The target is a DUF501 domain-containing protein from Actinomycetota. Its binding site consists mostly of loops, where a nonpolar patch lies among charged side chains.

Target sequence: MPADEASVLRQLGREPRGTWRVATRCSFGYPTVIATPSLLASGEPFPTLFWLTCPHLVEAVGRLESAGEVEAWATRLATDPELAGRMRAADAVYRSARADESGGEDACASVGIAGQRDPLATKCLHAHVAAALAGAGDPVGEAVLAEIERECFSERCASGPSDTTTVA

Starting binder, a helical miniprotein of 74 residues: GIASRLNRLLDRRDLFSGSEEDYDVAQFRAQEAAASDGEDQEEIFRELAEFLRSIRDEYPGDRLTDEALEILES

Predicted complex (target, then binder):
């Protein structure tokens, strides 16, 4: 099994249901974000272009979500026009990149980051962090990355099979 | 209505025990239903219900799936 396929299988606890490529890597060389087209192998529409796979980042972002940061960011976007403008621009970049990843036929063109029609409705910080890592200019994701420890320091993905299951 | 109830429910990612892809598909279809009406909306509801039934078969007892199907079938 190729190294990236093995790493992503361990990170997710299963194989993705469609084609994918590594979009970004950590300093240890393991995938942190994969890119996926707008259709699963089954033909189901799948709006996620950039999927956060690094277990350290997934857990760190999950703690922020459990602490109410999703609602906090939605409020900031609603009350800061400059931030809102940057978020809309990032959303447009994301939608364009998903069309490119999908061969020009975006099955999910009506939605953007986090699968949302309204780019200011922050519902999933994991999606915003993945978009920021992938270079979409997502200001929510960039700010979250600035708040957390980005490095796992244990080279966690090298430790072989993990007992922990990837959050679905 | 149905579409708004589904979308509020599907904001509760914490209730879902299936795969990330399954959640993302369900959420997308619920949003498309909310943006549609008439026969197009009914088709999306039917497709979503069929998808959710396949999830329920694979992940029995998933709270989000059960509640979403209850809304769609009411």
């Amino acid at each position: 099994m190729p190294a990236d396929e093995a790493s992503v299988l361990r990170q997710l606890g299963r194989e993705p249901r469609g084609t994918w490529r590594v979009a970004t890597r950590c300093s240890f060389g393991y995938p942190t974000v994969i890119a996926t087209p707008s259709l699963l192998a089954s033909g189901e529409p799948f709006p996620t272009l950039f999927w956060l796979t690094c277990p350290h980042l997934v857990e760190a972002v999950g703690r922020l979500e459990s602490a109410g940061e999703v609602e906090a960011w939605a409020t900031r976007l609603a009350t800061d026009p400059e931030l809102a403008g940057r978020m809309r621009a990032a959303d447009a970049v994301y939608r364009s990149a998903r069309a490119d990843e999908s061969g020009g036929e975006d099955a999910c063109a009506s939605v953007g980051i986090a699968g949302q029609r309204d780019p200011l409705a922050t519902k999933c910080l994991h999606a915003h962090v993945a978009a920021a890592l992938a270079g979409a200019g997502d200001p929510v994701g960039e700010a979250v990355l600035a708040e957390i420890e980005r490095e796992c320091f244990s080279e966690r993905c090298a430790s072989g099979p993990s007992d922990t299951t990837t959050v679905a | 209505g149905i579409a708004s109830r589904l979308n509020r429910l599907l904001d509760r990612r914490d209730l879902f025990s299936g795969s990330e892809e399954d959640y993302d598909v369900a959420q997308f279809r619920a949003q498309e239903a909310a943006a549609s009406d008439g026969e197009d909306q009914e088709e999306i509801f039917r497709e979503l219900a069929e998808f959710l039934r396949s999830i329920r078969d694979e992940y029995p007892g998933d709270r989000l799936t059960d509640e979403a199907l209850e809304i769609l079938e009411s």

All structures and binding effects described here, however plausible, are computed predictions rather than measurements. Each round alters the reference, meaning the best design so far, and is compared with it. Residues belong to the binder unless marked as the target's.

Problem 1. What follows from changing D to M at position 11, in helix 1, and F to L at position 51, in helix 3?

Solution. Predicted affinity is far lower, and the start remains the reference. D11 formed a salt bridge with target K123, and F51 lay against target E44. Methionine cannot keep that charge pair, a possible cause, but the variant has no reliable pose to inspect.

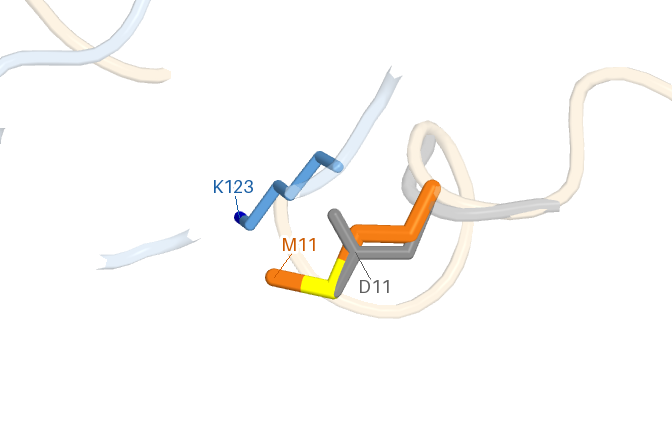
D to M at position 11 is shown near target K123, with the old side chain gray, the new one orange and the target blue. In every panel, a dashed line is a polar contact in that particular model; the text follows the consensus of the predictions, so the two can differ.

Problem 2. How does helix 2 take E to D at position 20 and E to L at position 21?

Solution. The variant falls far behind in the prediction and cannot be placed with confidence. E20 touched target W51, while E21 paired with target R14, hydrogen-bonded to the backbone of target R17 and nestled against target L40, F46 and W51. Leucine could supply nonpolar contact, but neither polar link.

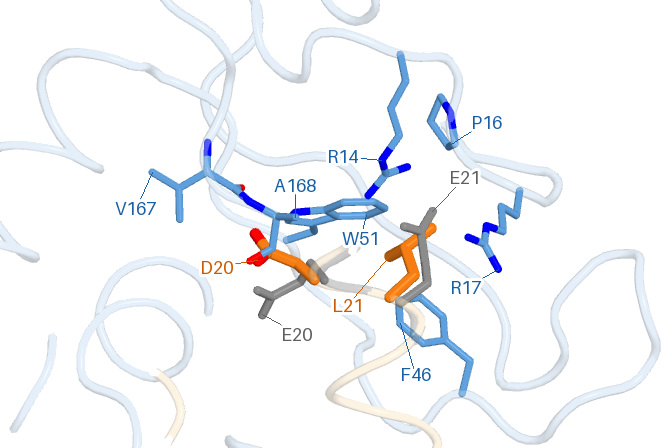
E to D at position 20 and E to L at position 21 appear with target R14, R17, F46 and W51.

Problem 3. What about V to L at position 25 and E to L at position 32, both in helix 2?

Solution. The modelled interaction gets much weaker, leaving the pose uncertain. V25 rested on target E44, and E32 made a hydrogen bond to target S110 and a salt bridge to target R117. Losing that carboxylate is a plausible cost, though added bulk at 25 may also matter.

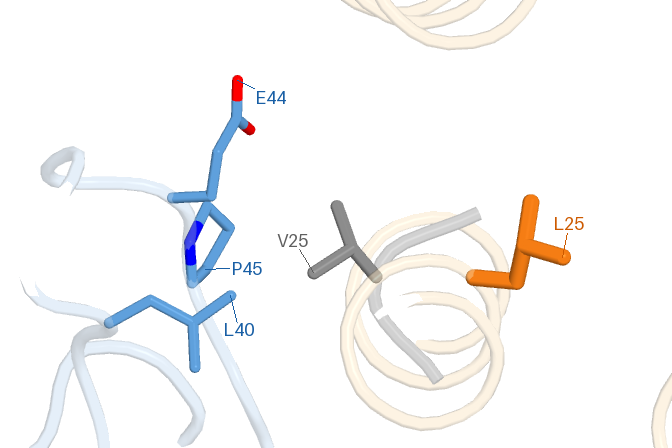
V to L at position 25 is drawn beside target L40, E44 and P45.

Problem 4. Still from the start, what comes of S to R at loop position 17 and F to K at position 51?

Solution. Predicted affinity is higher, and both changes enter the reference. K51 still lies against target E44 and now forms a salt bridge with it, while R29 loses its own. Lysine probably suits this acidic neighbour by offering both a hydrocarbon stem and a positive tip. Position 17 has no lasting contact before or after, though its contribution is not isolated.

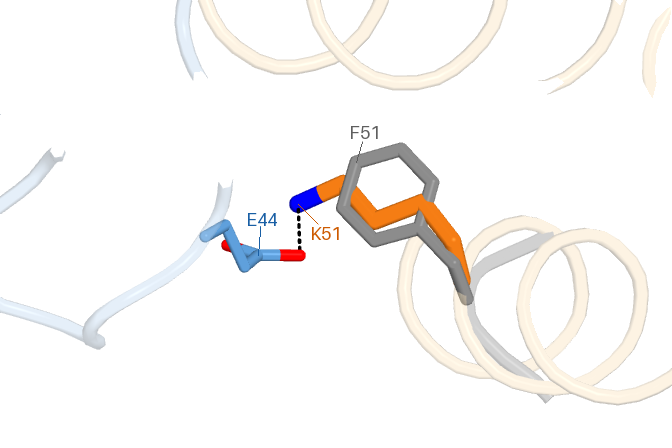
F to K at position 51 is shown with target E44.

Problem 5. This round changes D to S at position 24 and R to L at position 29, in helix 2, plus T to V at position 65, in helix 4. How does it fare?

Solution. It outperforms the reference in silico and replaces it. Like the aspartate, S24 sits against target F46 and P47 and hydrogen-bonds to target T48, perhaps more comfortably without a charge beside nonpolar rings. Position 29 gives up steady contact with target P45, position 65 stays off the interface, and S19 leaves target R14. K51 also nears the like-charged target R17, so the contacts explain the gain poorly.

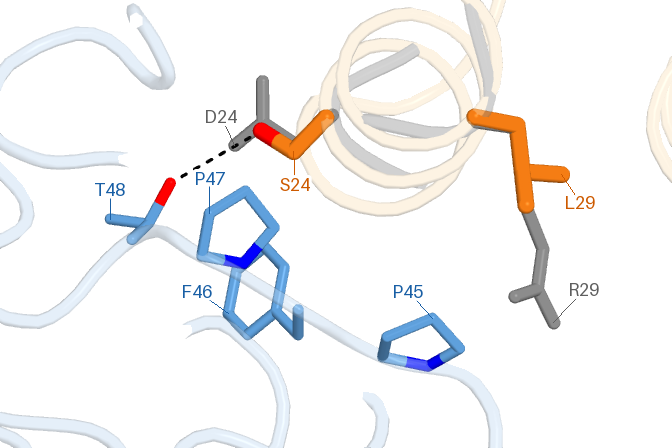
D to S at position 24 and R to L at position 29 appear with target P45, F46, P47 and T48.

Problem 6. What do two loop changes, R to L at position 13 and Y to W at position 59, produce?

Solution. The modelled interaction gets stronger, and this becomes the reference. Position 13 loses its contact with target C124, and W59 only grazes target R14 and R17. The benefit may be indirect: F16 settles onto target V58 and H126, and E21 onto target P16, although hydrogen bonds from S24 to target T48 and from Q31 to the backbone of target R117 disappear.

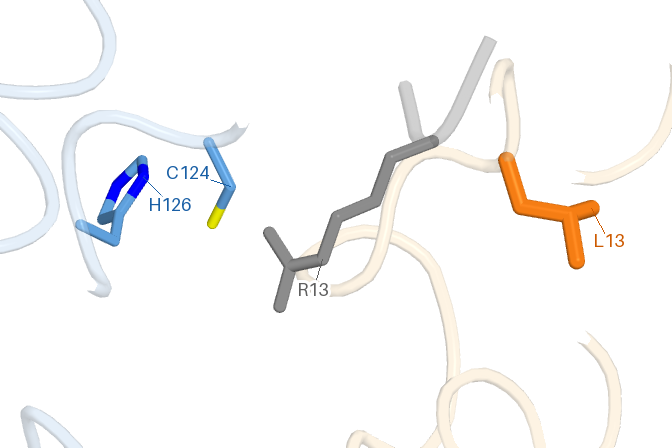
R to L at position 13 is drawn near target C124 and H126.

Problem 7. What happens with L to R at position 29, K to Y at position 51 and W to Y at position 59?

Solution. The variant is inferior by the score and is dropped. R29 pairs with target E44 and rests on target P45, Y59 meets target R14, and Y51 lies on target L40 and E44 without lysine's salt bridge. Despite further new contacts, F16 leaves target V58 and H126, and D11 stops packing against target K123. The losses apparently outweigh the gains.

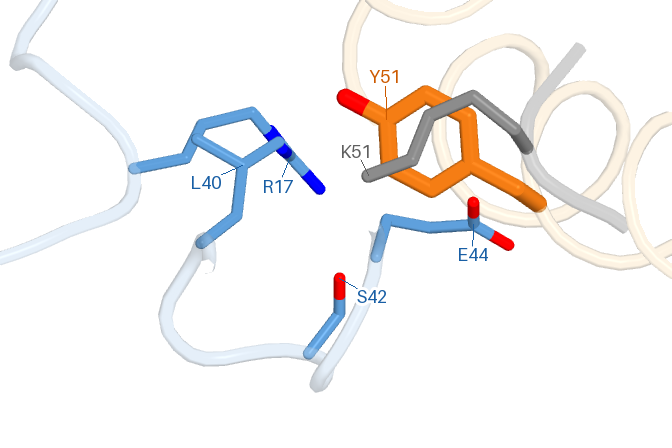
K to Y at position 51 appears among target R17, L40, S42 and E44.

Problem 8. And if K to Y at position 51 instead accompanies L to R at position 13?

Solution. This comes out behind in the prediction. R13 finds no stable partner, and Y51 touches target E44 but cannot pair with its charge. S19 gains contacts with target R14 and R17, yet D11 and F16 lose the same packing as in round 7. Suspicion falls on the shared tyrosine, without proof.

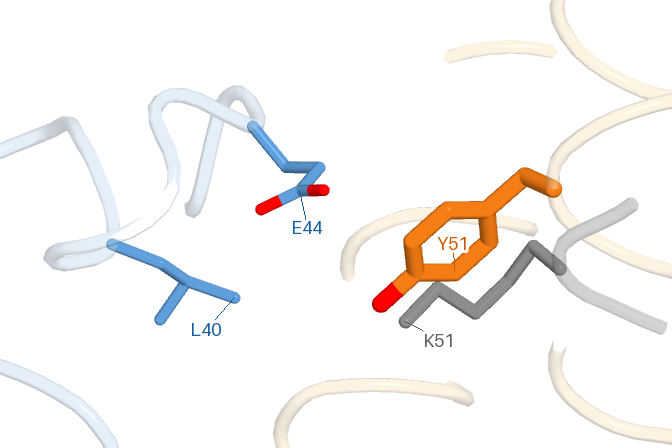
K to Y at position 51 is shown beside target L40 and E44.

Problem 9. What results from L to F at loop position 15, with D to E at position 22 and S to F at position 24 in helix 2?

Solution. Predicted affinity is lower. D22 bridged to target R14 and R17, whereas the longer E22 keeps only the latter and approaches target E44, probably unfavourably. F24 touches target F46 and P47 just as serine did, and position 15 remains unengaged. Despite new backbone hydrogen bonds elsewhere, E20 loses target F46 and T48, and F16 loses target V58.

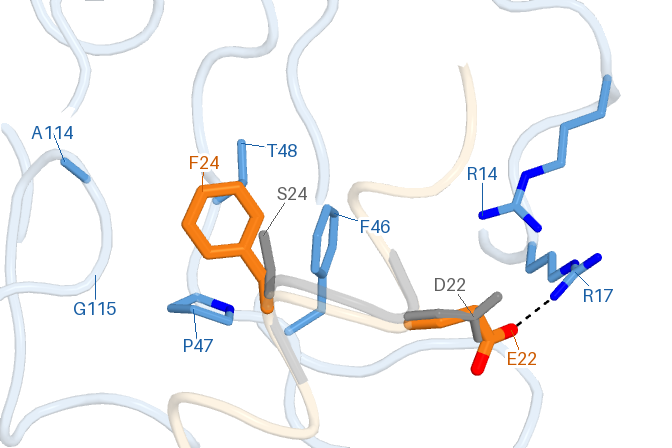
D to E at position 22 and S to F at position 24 appear with target R14, R17, F46 and P47.

Problem 10. Consider S to G at loop position 19, with D to Q at position 22 and F to H at position 28 in helix 2. What is the effect?

Solution. The design underperforms heavily in silico, with no dependable pose. S19 only skimmed the target, but D22 paired with its arginines and F28 fitted against target P45, P47, C108 and V111. Polar histidine likely suits that nonpolar patch less well, while glutamine removes a charge and glycine may loosen the loop.

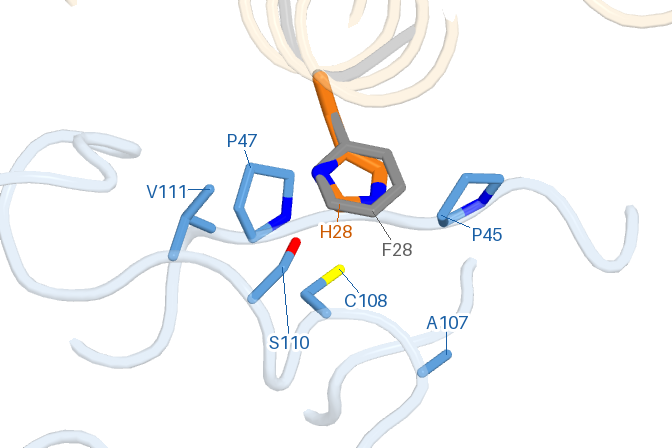
F to H at position 28 is drawn among target P45, P47, C108 and V111.

Problem 11. How do E to K at position 21 and E to R at position 32 affect the design?

Solution. Predicted affinity is much lower, and no clear pose emerges. In the reference, E21 pairs with target R17 and E32 with target R117. Reversing both charges would set positive groups against arginines, presumably turning attraction into repulsion.

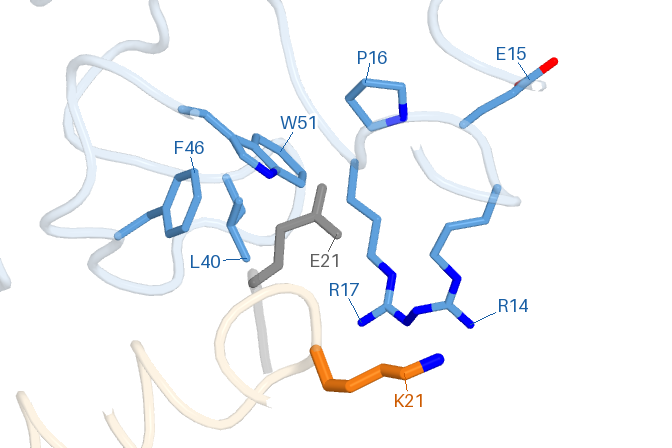
E to K at position 21 is shown with target P16, R17, L40, F46 and W51.

Problem 12. What does S to D at position 24 do alongside K to Y at position 51?

Solution. The pair is far inferior by the score. D24 keeps the packing on target F46 and P47 and regains the hydrogen bond to target T48, while Y51 forfeits the salt bridge to target E44. D11, F16 and E20 each lose some packing. The drop exceeds those in the other tyrosine rounds, suggesting that a charge at 24 adds a cost.

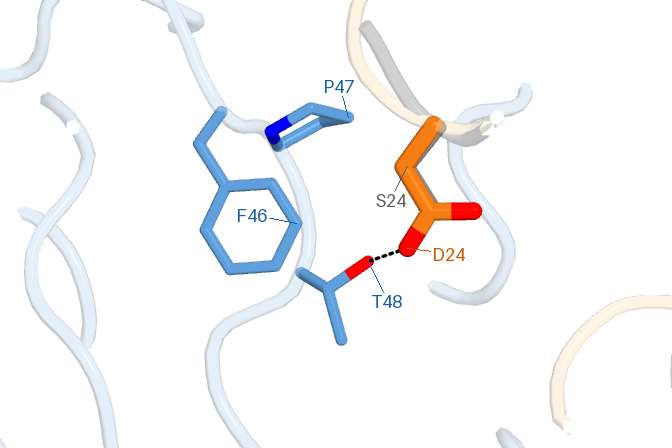
S to D at position 24 appears beside target F46, P47 and T48.

Problem 13. Take D to N at position 11, with F to S at position 28 and Q to L at position 31 in helix 2. What follows?

Solution. The modelled interaction gets far weaker, and the binder's placement is unresolved. Serine is too small to cover the patch under F28, and leucine cannot reproduce the hydrogen bond from Q31 to the backbone of target G115. Asparagine might preserve the packing and backbone hydrogen bond of D11 with target K123, but the effects cannot be separated.

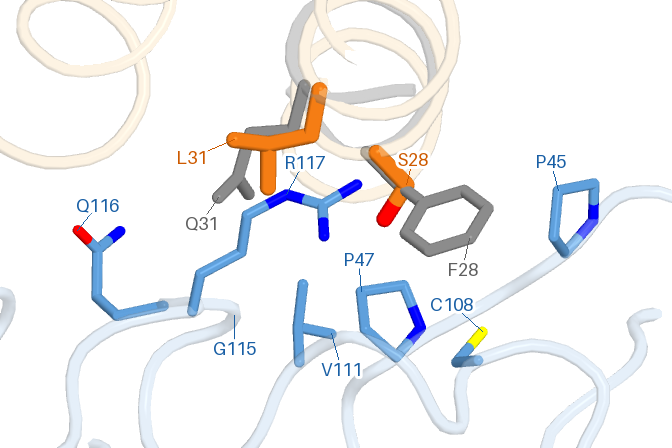
F to S at position 28 and Q to L at position 31 are drawn with target P45, P47, V111 and G115.

Problem 14. What is the outcome of E to D at position 20 with K to F at position 51?

Solution. It comes out far behind in the prediction. E20 lay against target F46 and W51 and hydrogen-bonded to target T48, whereas D20 merely brushes target R14, suggesting that reach matters even at equal charge. F51 touches target E44 without a salt bridge. V25 and L29 gain packing, but F16 disengages and E21 loses its charge pairing with target R17.

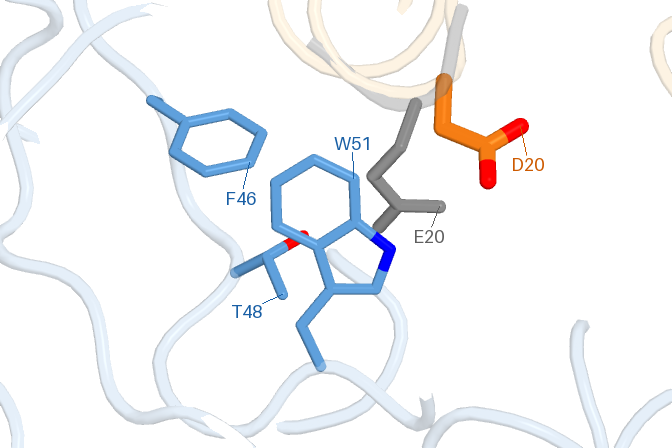
E to D at position 20 is shown near target F46, T48 and W51.

Problem 15. How does the design respond to F to N at loop position 16, D to S at position 22, and E to D at position 58 in helix 3?

Solution. It underperforms in silico. N16 abandons the contacts phenylalanine made with target V58 and H126. D22 and E58 each formed salt bridges with target R14 and R17, while S22 and D58 scarcely reach the latter. Any of these smaller side chains could account for the decline.

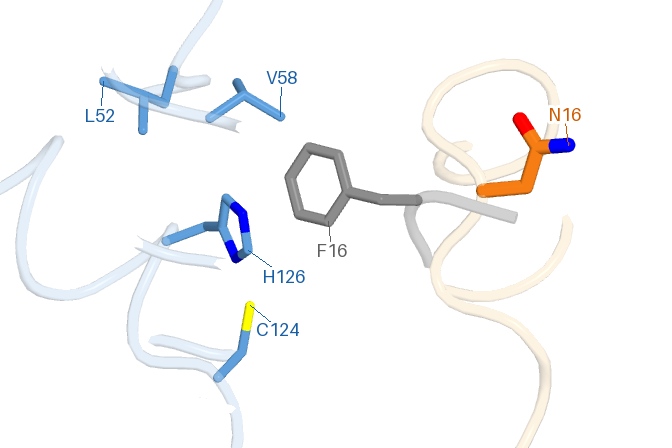
F to N at position 16 appears with target L52, V58, C124 and H126.

Problem 16. What about E to Q at position 21 together with F to R at position 28?

Solution. Predicted affinity is far lower, without a trustworthy pose. Glutamine keeps the shape of E21 but lacks the charge that pairs with target R17. Arginine brings a charge to the nonpolar patch around target P47 and V111, so either change could be responsible.

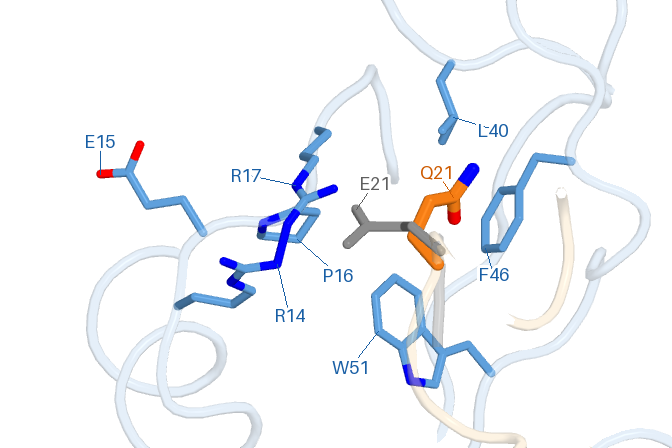
E to Q at position 21 is drawn among target P16, R17, F46 and W51.

Problem 17. What comes of R to Y at position 12, in helix 1, and E to L at position 58?

Solution. The modelled interaction gets weaker. Neither residue at 12 holds a contact with the target, whereas L58 loses the salt bridges to target R14 and R17, and E20 slips off target F46. The missing acid is the likelier cause, consistent with round 15.

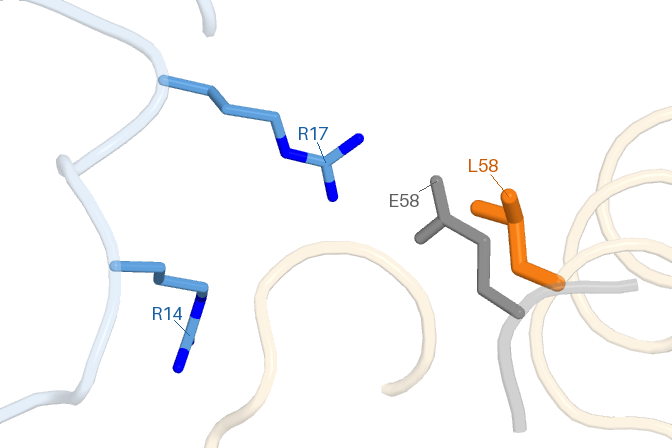
E to L at position 58 is shown beside target R14 and R17.

Problem 18. How do E to K at position 21 and F to L at position 28 compare with the reference?

Solution. The variant is greatly inferior by the score, and its pose is uncertain. Lysine would face the positive target R17. Leucine stays nonpolar but may cover target P45, P47, C108 and V111 less fully than a ring, though its own effect is unknown.

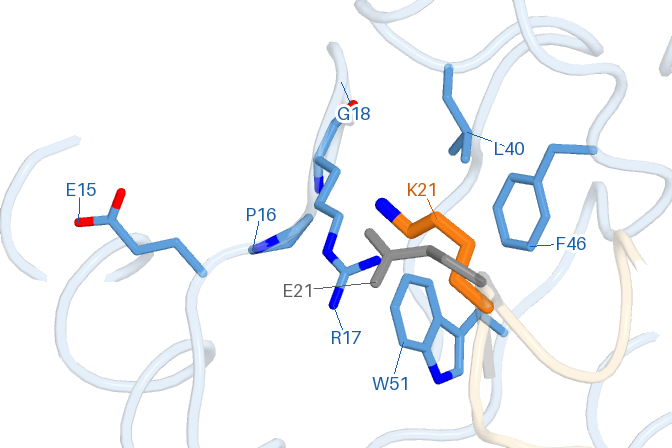
E to K at position 21 appears with target P16, R17, L40, F46 and W51.

The best design is that of round 6, with far higher predicted affinity than the start. It carries R to L at position 13, S to R at 17, D to S at 24, R to L at 29, F to K at 51, Y to W at 59 and T to V at 65.

Final sequence: GIASRLNRLLDRLDLFRGSEEDYSVAQFLAQEAAASDGEDQEEIFRELAEKLRSIRDEWPGDRLVDEALEILES

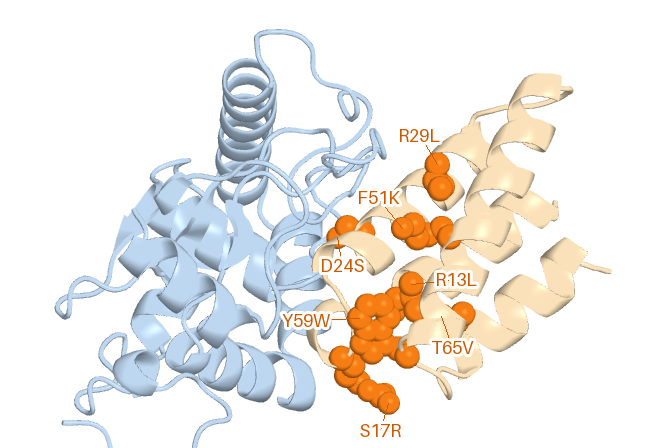
The whole final complex shows the target in pale blue and the binder in pale orange, with side chains that differ from the start as orange spheres.

Since changes always came in groups, the preferences at single positions are inferences. The predictions favor an interface carried by helix 2, with phenylalanine at 28 on the target's nonpolar patch, a small neutral residue at 24, and glutamates at 20 and 21 long enough to reach target F46 and W51. They also favor acids facing the target's arginines: E21, D22 and E58 around target R14 and R17, and E32 at target R117. Support comes from lysine at 51 beside target E44, phenylalanine at 16 on target V58 and H126, D11 at target K123, and Q31 at the backbone of target G115.

The predictions argue against neutralizing or reversing those acids, altering their length at 20, 22 or 58, putting polar residues at 16 or 28, placing bulk or charge at 24, and trading the lysine at 51 for an aromatic ring.